# Side-chain chemistry at a minibinder interface with FlgB

A lone phenylalanine is the only aromatic residue in this binding site on FlgB, a flagellar basal body rod protein from Actinomycetota. Around it lies a largely helical surface of aliphatic, polar and charged side chains. All structures and binding outcomes described here come from computation, not experiment.

Target sequence: MNAIGDTTMRGLEYALDGMKARMDVHANNLTNANTPGFRSARVDFESNLKQALASRDKDLDRTPGPQVKNAMGLADAQGNTVSLETEMTELMKANLMQRTLVNAYNFKVGVLRAAITGR

Starting binder, a helical protein of 91 residues: SVNFIDTFERARERAEESGDDELADFIEIVFIILLDDDNPEVEEILESAEPPAEADGDPDDPAVQLARVLRQILALPEGDAESIAEALARV

Folding the sequences together gives this model.
């Protein structure tokens, strides 16, 4: 029997997928920082995931997956909305948040393994 | 005393005060994931243990890393949302 619940694993998987998508999008924005007409994008997922996890049913299958959306920013003279500072900051933030999720999972697993072994 | 549960709540509140609702939602998601499935062993530790200080802990220990992030959020000045990522990057 799995000591970690199905909701925990699916919630973690959703959040990790969202973080990966977010990092990919910000990396793509950075690659296009000088592309005329390029409009930066972002990935939002935390609000939907939080709402799903707080609900009685915890039905992640009916929760929209992480969605790529246009970011709202001022276009430069070339029609490009990328801010290098913003994209680098968001990429670093997403990377740290991803590591935090993994550390939270490992913390939980470690506690539960100790309890199961009686040590 | 200050335990993990209190520290998570304080960090969530600071993120909201700084205007970073995305970070506040993230902190709440981490908290929910930790307490999900009604595991009294996990809940007991989160209620009783003080988050370890960075200087006293193994840097590869997940509890030390969680405490580090939470404390960095708590150290942010009110209304300085742009510096949250800078504070986290100094880790």
């Amino acid at each position: 029997m799995n000591a970690i619940g199905d909701t925990t694993m699916r919630g973690l998987e959703y959040a990790l997928d969202g973080m990966k998508a977010r990092m990919d999008v910000h990396a793509n924005n950075l690659t296009n920082a000088n592309t005329p007409g390029f409009r930066s994008a972002r990935v939002d997922f935390e609000s939907n995931l939080k709402q799903a996890l707080a609900s009685r049913d915890k039905d992640l299958d009916r929760t929209p997956g992480p969605q790529v959306k246009n970011a709202m920013g001022l276009a430069d003279a070339q029609g490009n909305t990328v801010s290098l500072e913003t994209e680098m900051t968001e990429l670093m933030k997403a990377n740290l948040m991803q590591r935090t999720l993994v550390n939270a999972y490992n913390f939980k697993v470690g506690v539960l393994r100790a309890a199961i072994t009686g040590r | 005393s200050v335990n993990f549960i209190d520290t998570f709540e304080r960090a969530r509140e600071r993120a909201e005060e700084s205007g970073d609702d995305e970070l506040a939602d993230f902190i709440e998601i981490v908290f929910i994931i930790l307490l999900d499935d009604d595991n009294p062993e996990v809940e007991e530790i989160l209620e009783s243990a003080e988050p370890p200080a960075e200087a006293d802990g193994d840097p590869d220990d997940p509890a030390v890393q969680l405490a580090r992030v939470l404390r960095q959020i708590l150290a942010l000045p009110e209304g300085d949302a742009e510096s949250i990522a800078e504070a986290l990057a100094r880790v």

Every mutation is in the binder, and each variant is compared with the parent sequence, the best design up to that point.

## 1. Glu28 to Asp and Asp36 to His

Glu28, in the binder's second helix, forms a salt bridge with target Lys50. Asp36, in the following loop, hydrogen-bonds to target Thr8 and Lys108 and pairs with Lys58. Predicted binding under these mutations is preserved, and the parent sequence stands.

Asp28 keeps the salt bridge. His36 rests against target Thr7 and Lys58 and retains the backbone bond to Lys108, suggesting that this loop position can do without an acid.

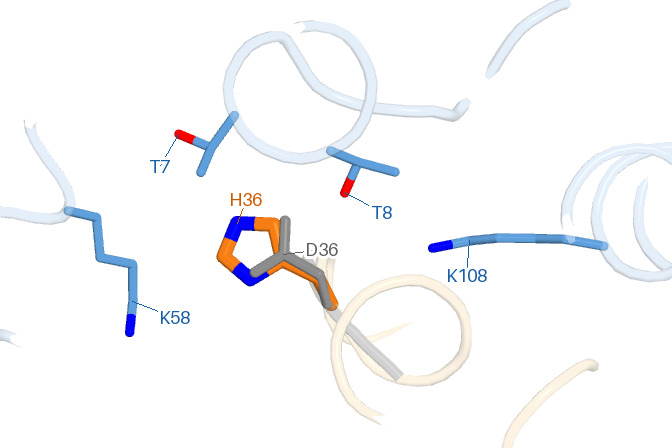
Asp36 to His, with the old side chain gray, the new one orange, and target Thr7, Thr8, Lys58 and Lys108 blue. Each close-up shows one of several predicted models, with close polar atoms joined by dashes; some don't hold up in repeat predictions, and the text doesn't count them.

## 2. Glu28 to Asp and Ile29 to Val

Glu28 pairs with target Lys50, while its neighbor Ile29 lies against target Glu46, Leu49 and Lys50. The double mutation increases the binder's predicted affinity, and both changes enter the parent sequence.

Asp28 again holds the salt bridge. Val29 keeps Leu49 and Lys50, while binder Phe26 now reaches target Glu46. Shorter side chains may let the helix settle more comfortably, although neither mutation is tested alone.

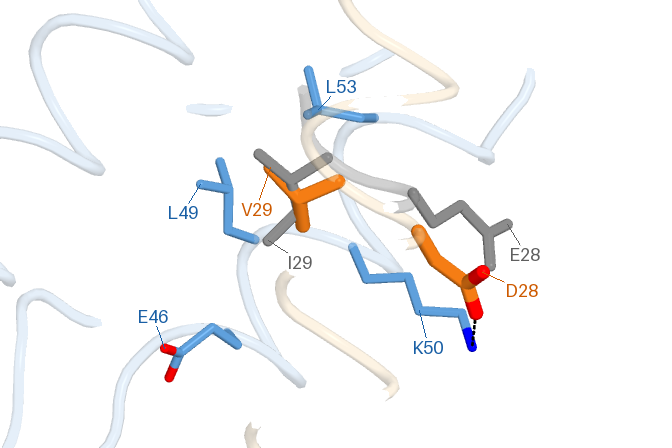
Ile29 to Val and Glu28 to Asp beside target Glu46, Leu49, Lys50 and Leu53.

## 3. Asp28 to Glu, Val29 to Ile and Arg68 to Phe

Asp28 and Val29 both meet target Lys50, and Arg68, in the fourth helix, touches target Asn103. In the model, these mutations appear to compromise binding, and they are dropped.

Phe68 finds no lasting partner, and the binder shifts, separating its Phe26 from target Glu46 and its Pro62 from target Phe107. Undoing the previous gain may be explanation enough, so the effect of Phe68 remains uncertain.

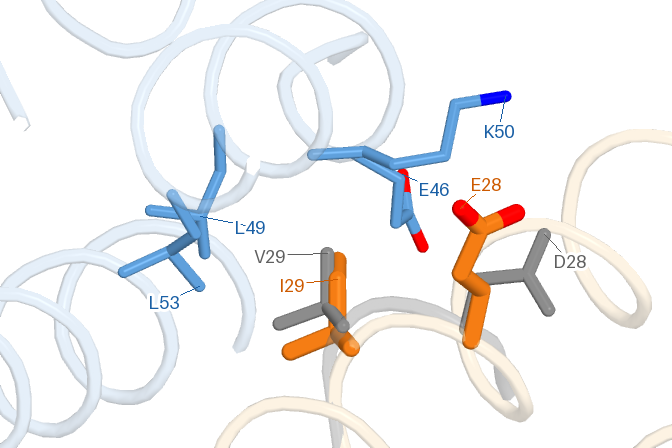
Val29 to Ile and Asp28 to Glu beside target Glu46, Leu49, Lys50 and Leu53.

## 4. Asp28 to Phe, Glu41 to Gln and Leu76 to Tyr

Asp28 pairs with target Lys50, Glu41 in the third helix has no stable partner here, and loop residue Leu76 lies against target Leu96 and Met97. Swapped into the parent sequence, the changes impair predicted binding and are not kept.

Phe28 touches Lys50 but cannot form a salt bridge, Gln41 only grazes the target, and Tyr76 disengages. Losing both a charge pair and an aliphatic contact plausibly accounts for the decline.

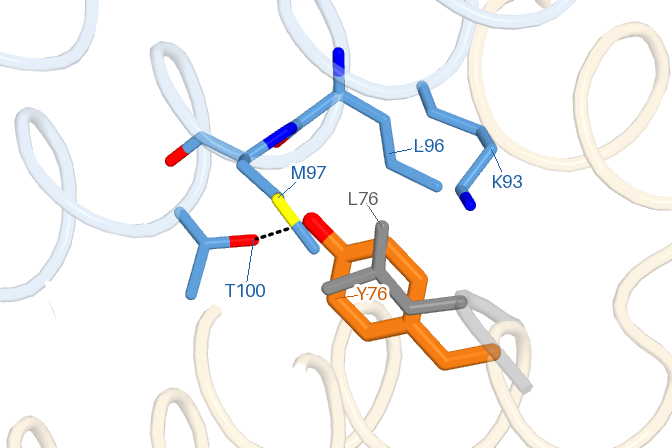
Leu76 to Tyr near target Lys93, Leu96, Met97 and Thr100.

## 5. Phe4 to Tyr, Asp36 to Ala and Val69 to Thr

Phe4, in the first helix, makes no persistent contact. Asp36 hydrogen-bonds to target Thr8, and Val69, in the fourth helix, touches target Asn103 and Ala104. The variant is likely a better binder by prediction, and it becomes the parent sequence.

Tyr4 reaches target Phe107, and Thr69 lies against target Leu96, Arg99 and Thr100. Ala36 meets target Thr7, while binder Asp37 gains a bond to that residue's backbone. The aromatic contact and the resettled loop could both contribute.

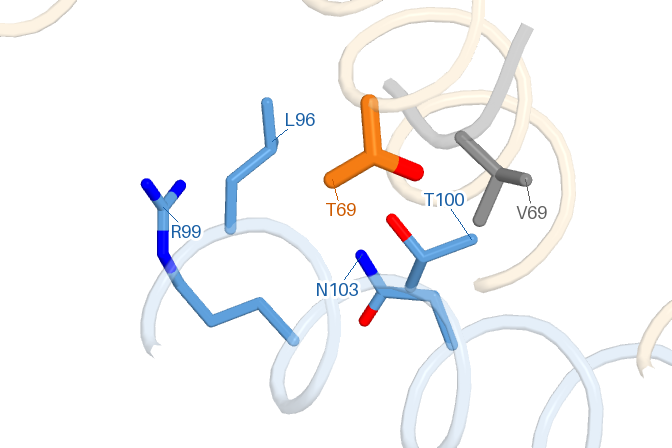
Val69 to Thr near target Leu96, Arg99, Thr100 and Asn103, with the old binder superimposed on the new pose.

## 6. Asp25 to His and Ala81 to Met

Asp25, in the second helix, touches target Glu46 and pairs with Lys50. Ala81, in the fifth helix, bonds through its backbone to target Thr89. Binding is predicted to be preserved, so the parent sequence remains.

His25 replaces the salt bridge with a hydrogen bond, and Met81 lies against target Met88 and Thr89. These may be roughly even exchanges.

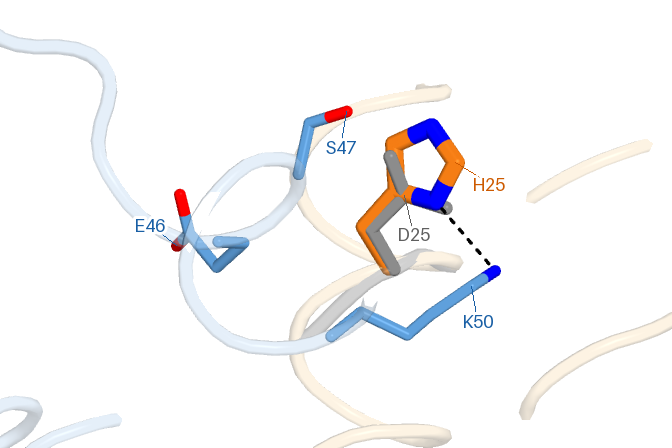
Asp25 to His beside target Glu46, Ser47 and Lys50.

## 7. Tyr4 to Ile, Glu41 to Asp and Leu66 to His

Tyr4 and Leu66 both touch target Phe107, with Leu66 also covering Asn103 and Ala104. Glu41 now meets target Ala115 and pairs with Arg119. The mutations sharply decrease predicted affinity and are discarded.

The complex cannot be modelled reliably, so the new contacts are unknown. A polar histidine facing a largely nonpolar patch is one possible cause, but the other changes may also matter.

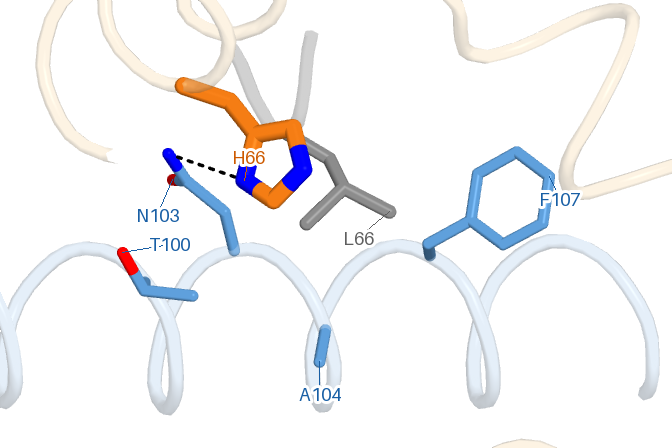
Leu66 to His with target Thr100, Asn103, Ala104 and Phe107.

## 8. Glu22 to Met and Ala81 to Asp

Glu22, in the second helix, pairs with target Arg22 and Arg42 but also sits near the target's acidic Asp44, Glu46 and Glu90. Ala81 bonds to target Thr89. Computationally, the pair appears to be neutral and is not carried forward.

Met22 rests against target Arg22 and Glu46, and Asp81 has no stable partner. Removing the charge at position 22 probably sheds repulsion along with attraction.

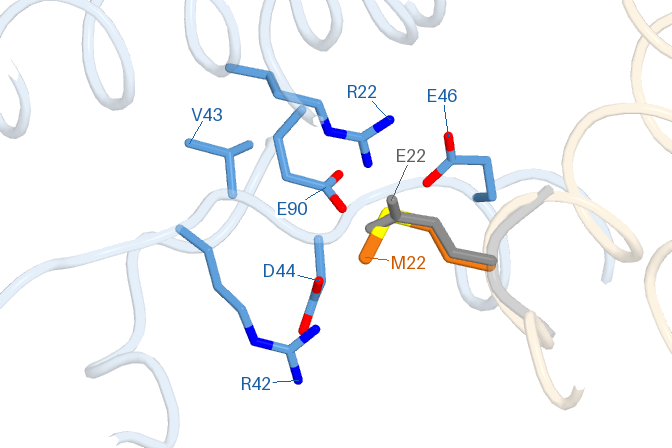
Glu22 to Met among target Arg22, Arg42, Asp44, Glu46 and Glu90.

## 9. Leu34 to Ile and Val42 to Lys

Leu34, late in the second helix, covers target Ala104 and Phe107. Val42, in the third, touches target Lys108, Val111 and Leu112. Introduced into the parent sequence, these changes severely impair modelled binding and are rejected.

Ile34 no longer reaches Phe107, and neither does binder Ile45. Lys42 loses Leu112 and brings a positive charge close to Lys108. Poorer packing and repulsion are both plausible causes.

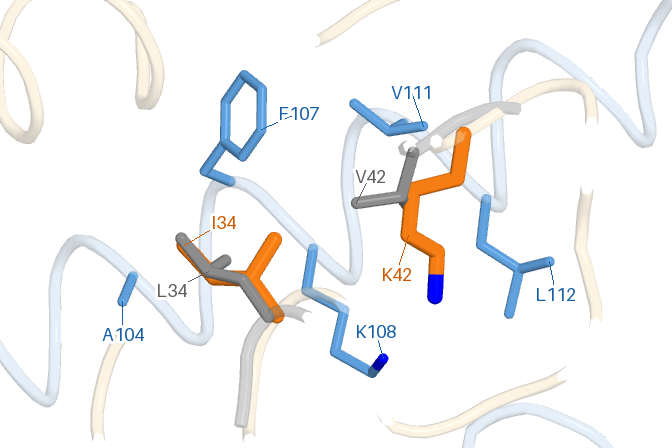
Leu34 to Ile and Val42 to Lys against target Ala104, Phe107, Lys108, Val111 and Leu112.

## 10. Asn39 to Asp and Ile73 to Leu

Loop residue Asn39 touches target Leu112, and Ile73, in the fourth helix, touches target Leu96. The prediction is for a better binder, and both mutations join the parent sequence.

Asp39 keeps Leu112 and adds a salt bridge to target Lys108 with almost no change in size. Leu73 extends to target Met97, while binder Thr69 gains a hydrogen bond to target Thr100. Charge pairing and a closer nonpolar fit may share the credit.

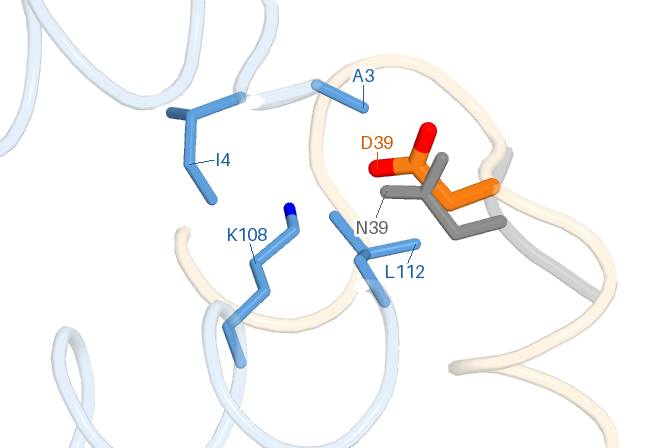
Asn39 to Asp near target Ala3, Ile4, Lys108 and Leu112.

## 11. Ile33 to Leu and Asp37 to Asn

Ile33, in the second helix, touches target Gly11 and bonds through its backbone to Lys108. Loop residue Asp37 hydrogen-bonds to target Thr7 and Thr8. Computed binding is preserved, leaving the parent sequence unchanged.

Leu33 additionally reaches target Leu12 and Leu53, and Asn37 retains most of the hydrogen bonding. Position 37 seems to depend more on polarity than on charge.

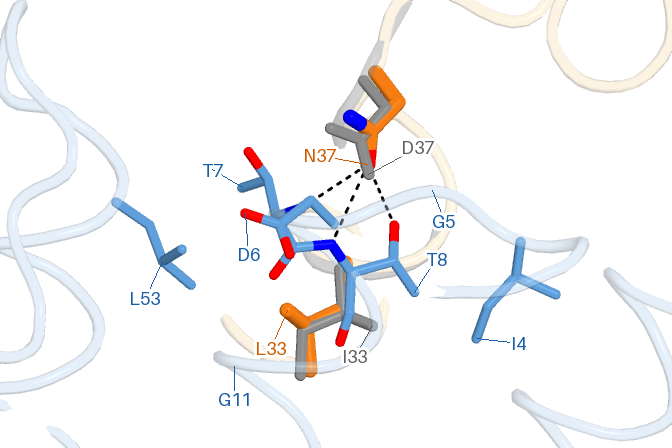
Ile33 to Leu and Asp37 to Asn beside target Gly5, Thr7, Thr8, Gly11 and Leu53.

## 12. Leu23 to Tyr and Asp39 to Phe

Leu23, in the second helix, only brushes target Lys93 and Met97. Asp39 pairs with target Lys108 and touches Leu112. The mutations greatly decrease expected affinity and are set aside.

Tyr23 meets Met97, and Phe39 keeps Leu112 but gives up the salt bridge. Binder Glu22 also loses target Lys93, and binder Tyr4 leaves target Phe107, suggesting that the added bulk disturbs the wider interface.

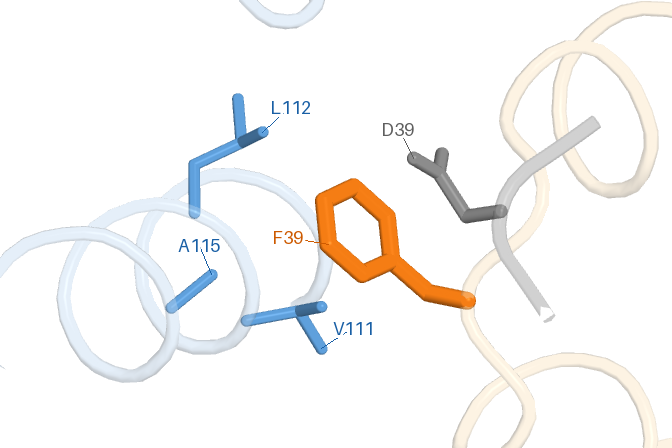
Asp39 to Phe near target Val111, Leu112 and Ala115, with the old binder superimposed on the new pose.

## 13. Asp20 to Gln, Leu23 to Trp and Asp80 to Leu

Loop residue Asp20 pairs with target Lys93, Leu23 lightly touches Lys93 and Met97, and Asp80, in the fifth helix, has no regular partner. In the model, the combination appears to compromise binding badly, and it is dropped.

Gln20 hydrogen-bonds to Lys93, and Trp23 and Leu80 both lean against it. However, that lysine loses its salt bridges to binder positions 20 and 22. Surrounding a charge with nonpolar groups while removing its partners is probably costly.

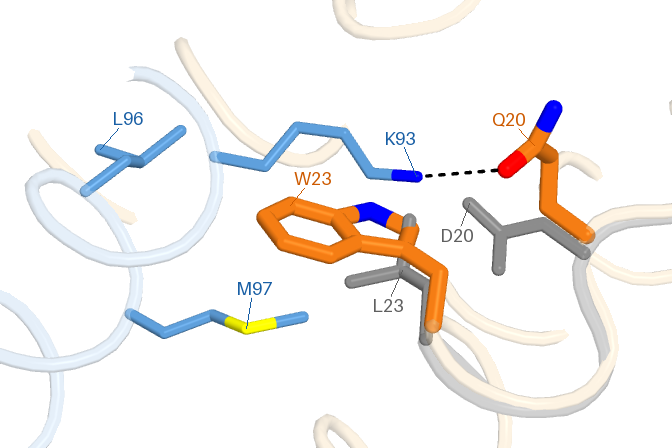
Leu23 to Trp and Asp20 to Gln beside target Lys93, Leu96 and Met97.

## 14. Ile32 to Phe and Leu66 to Asn

Ile32, in the second helix, touches target Leu53, and Leu66 covers target Asn103, Ala104 and Phe107. Placed in the parent sequence, the changes strongly impair predicted binding and are not retained.

Phe32 spreads onto target Lys50 and Ala54, but Asn66 disengages, and binder Gln65 and Thr69 lose hydrogen bonds. Together with variant 7, this suggests that position 66 needs a nonpolar side chain, though neither variant isolates it.

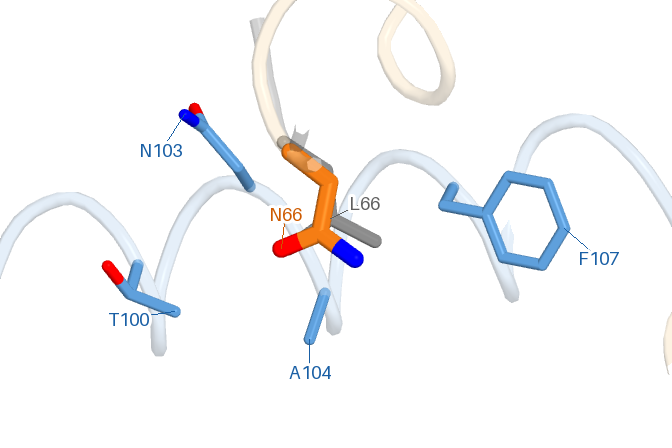
Leu66 to Asn facing target Thr100, Asn103, Ala104 and Phe107.

## 15. Leu34 to Val and Glu41 to Gly

Leu34 lies against target Ala104 and Phe107, and Glu41 against target Leu112 and Ala115. This variant is predicted to be a much poorer binder, and the parent sequence stays.

Val34 keeps the same partners, Gly41 only skims target Val111, and binder Val42 loses Leu112. The contacts hardly explain so large a decline. Glycine may loosen the third helix, and valine, like isoleucine, is less suited to a helix than leucine.

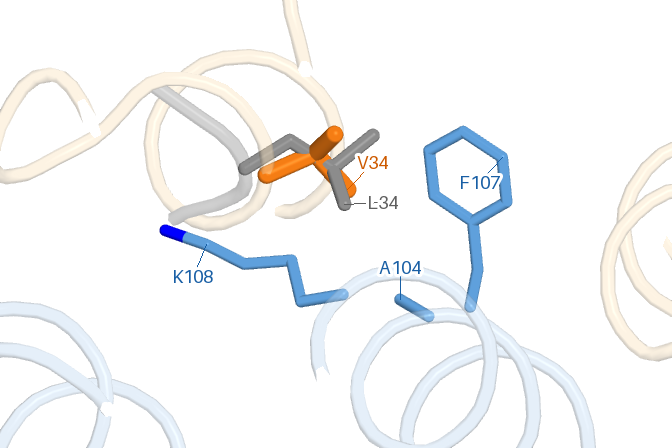
Leu34 to Val against target Ala104, Phe107 and Lys108.

## 16. Leu23 to Asn and Glu41 to Arg

Leu23 sits at the edge of target Lys93 and Met97, while Glu41 touches target Leu112 and Ala115. Predicted binding under these mutations is heavily impaired, and neither is kept.

Asn23 meets Met97, and Arg41 lies against target Phe107, which binder Leu34 no longer reaches. Arginine may displace the existing packing. Since small and large replacements of Leu23 all accompany steep losses, that leucine may also support the binder's own fold.

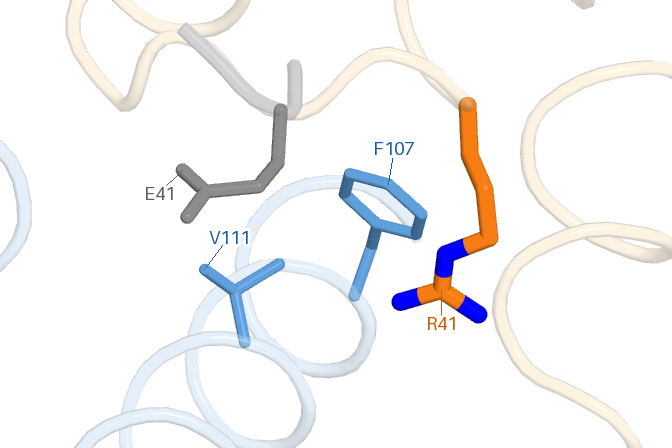
Glu41 to Arg near target Phe107 and Val111, with the old binder superimposed on the new pose.

## The final design and what FlgB favors

The best design is variant 10, which carries Tyr4, Asp28, Val29, Ala36, Asp39, Thr69 and Leu73. It is predicted to bind far better than the starting binder, with a confidently modelled interface.

Final sequence: SVNYIDTFERARERAEESGDDELADFIDVVFIILLADDDPEVEEILESAEPPAEADGDPDDPAVQLARTLRQLLALPEGDAESIAEALARV

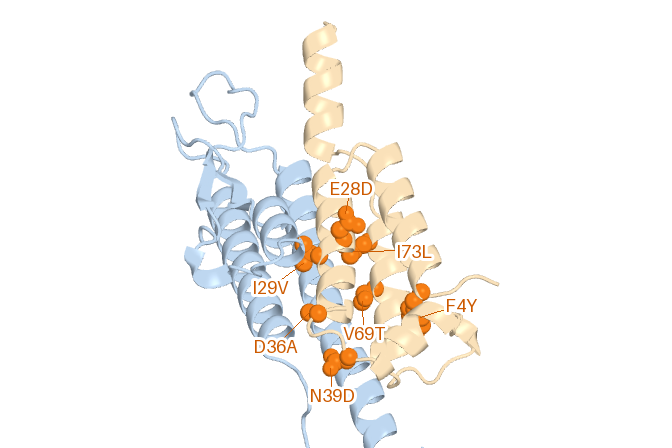
The final complex, with the target pale blue, the binder pale orange and side chains that differ from the start as orange spheres.

Because mutations arrive in groups, these preferences are inferences. The predictions favor nonpolar coverage of target Ala104 and Phe107 by binder Leu34 and Leu66, with Tyr4 alongside. Binder Val42 covers target Val111 and Leu112, while binder Phe26, Leu73 and Leu76 occupy the surface around target Leu96 and Met97.

Around this core, the models favor acids opposite lysines: binder Asp28 at target Lys50, Asp20 at target Lys93 and Asp39 at target Lys108. Compact side chains suit binder positions 29, 36 and 69, and position 37 suits a hydrogen-bonding group facing target Thr7 and Thr8. Binder positions 22, 25, 33 and 81 appear more tolerant.

The predictions argue against polar residues at binder position 66, β-branched residues at 34, positive charge at 41 or 42, and aromatic rings at 28, 39 or 76. They also favor leaving Leu23 and Glu41 in place, despite their modest contact with the target.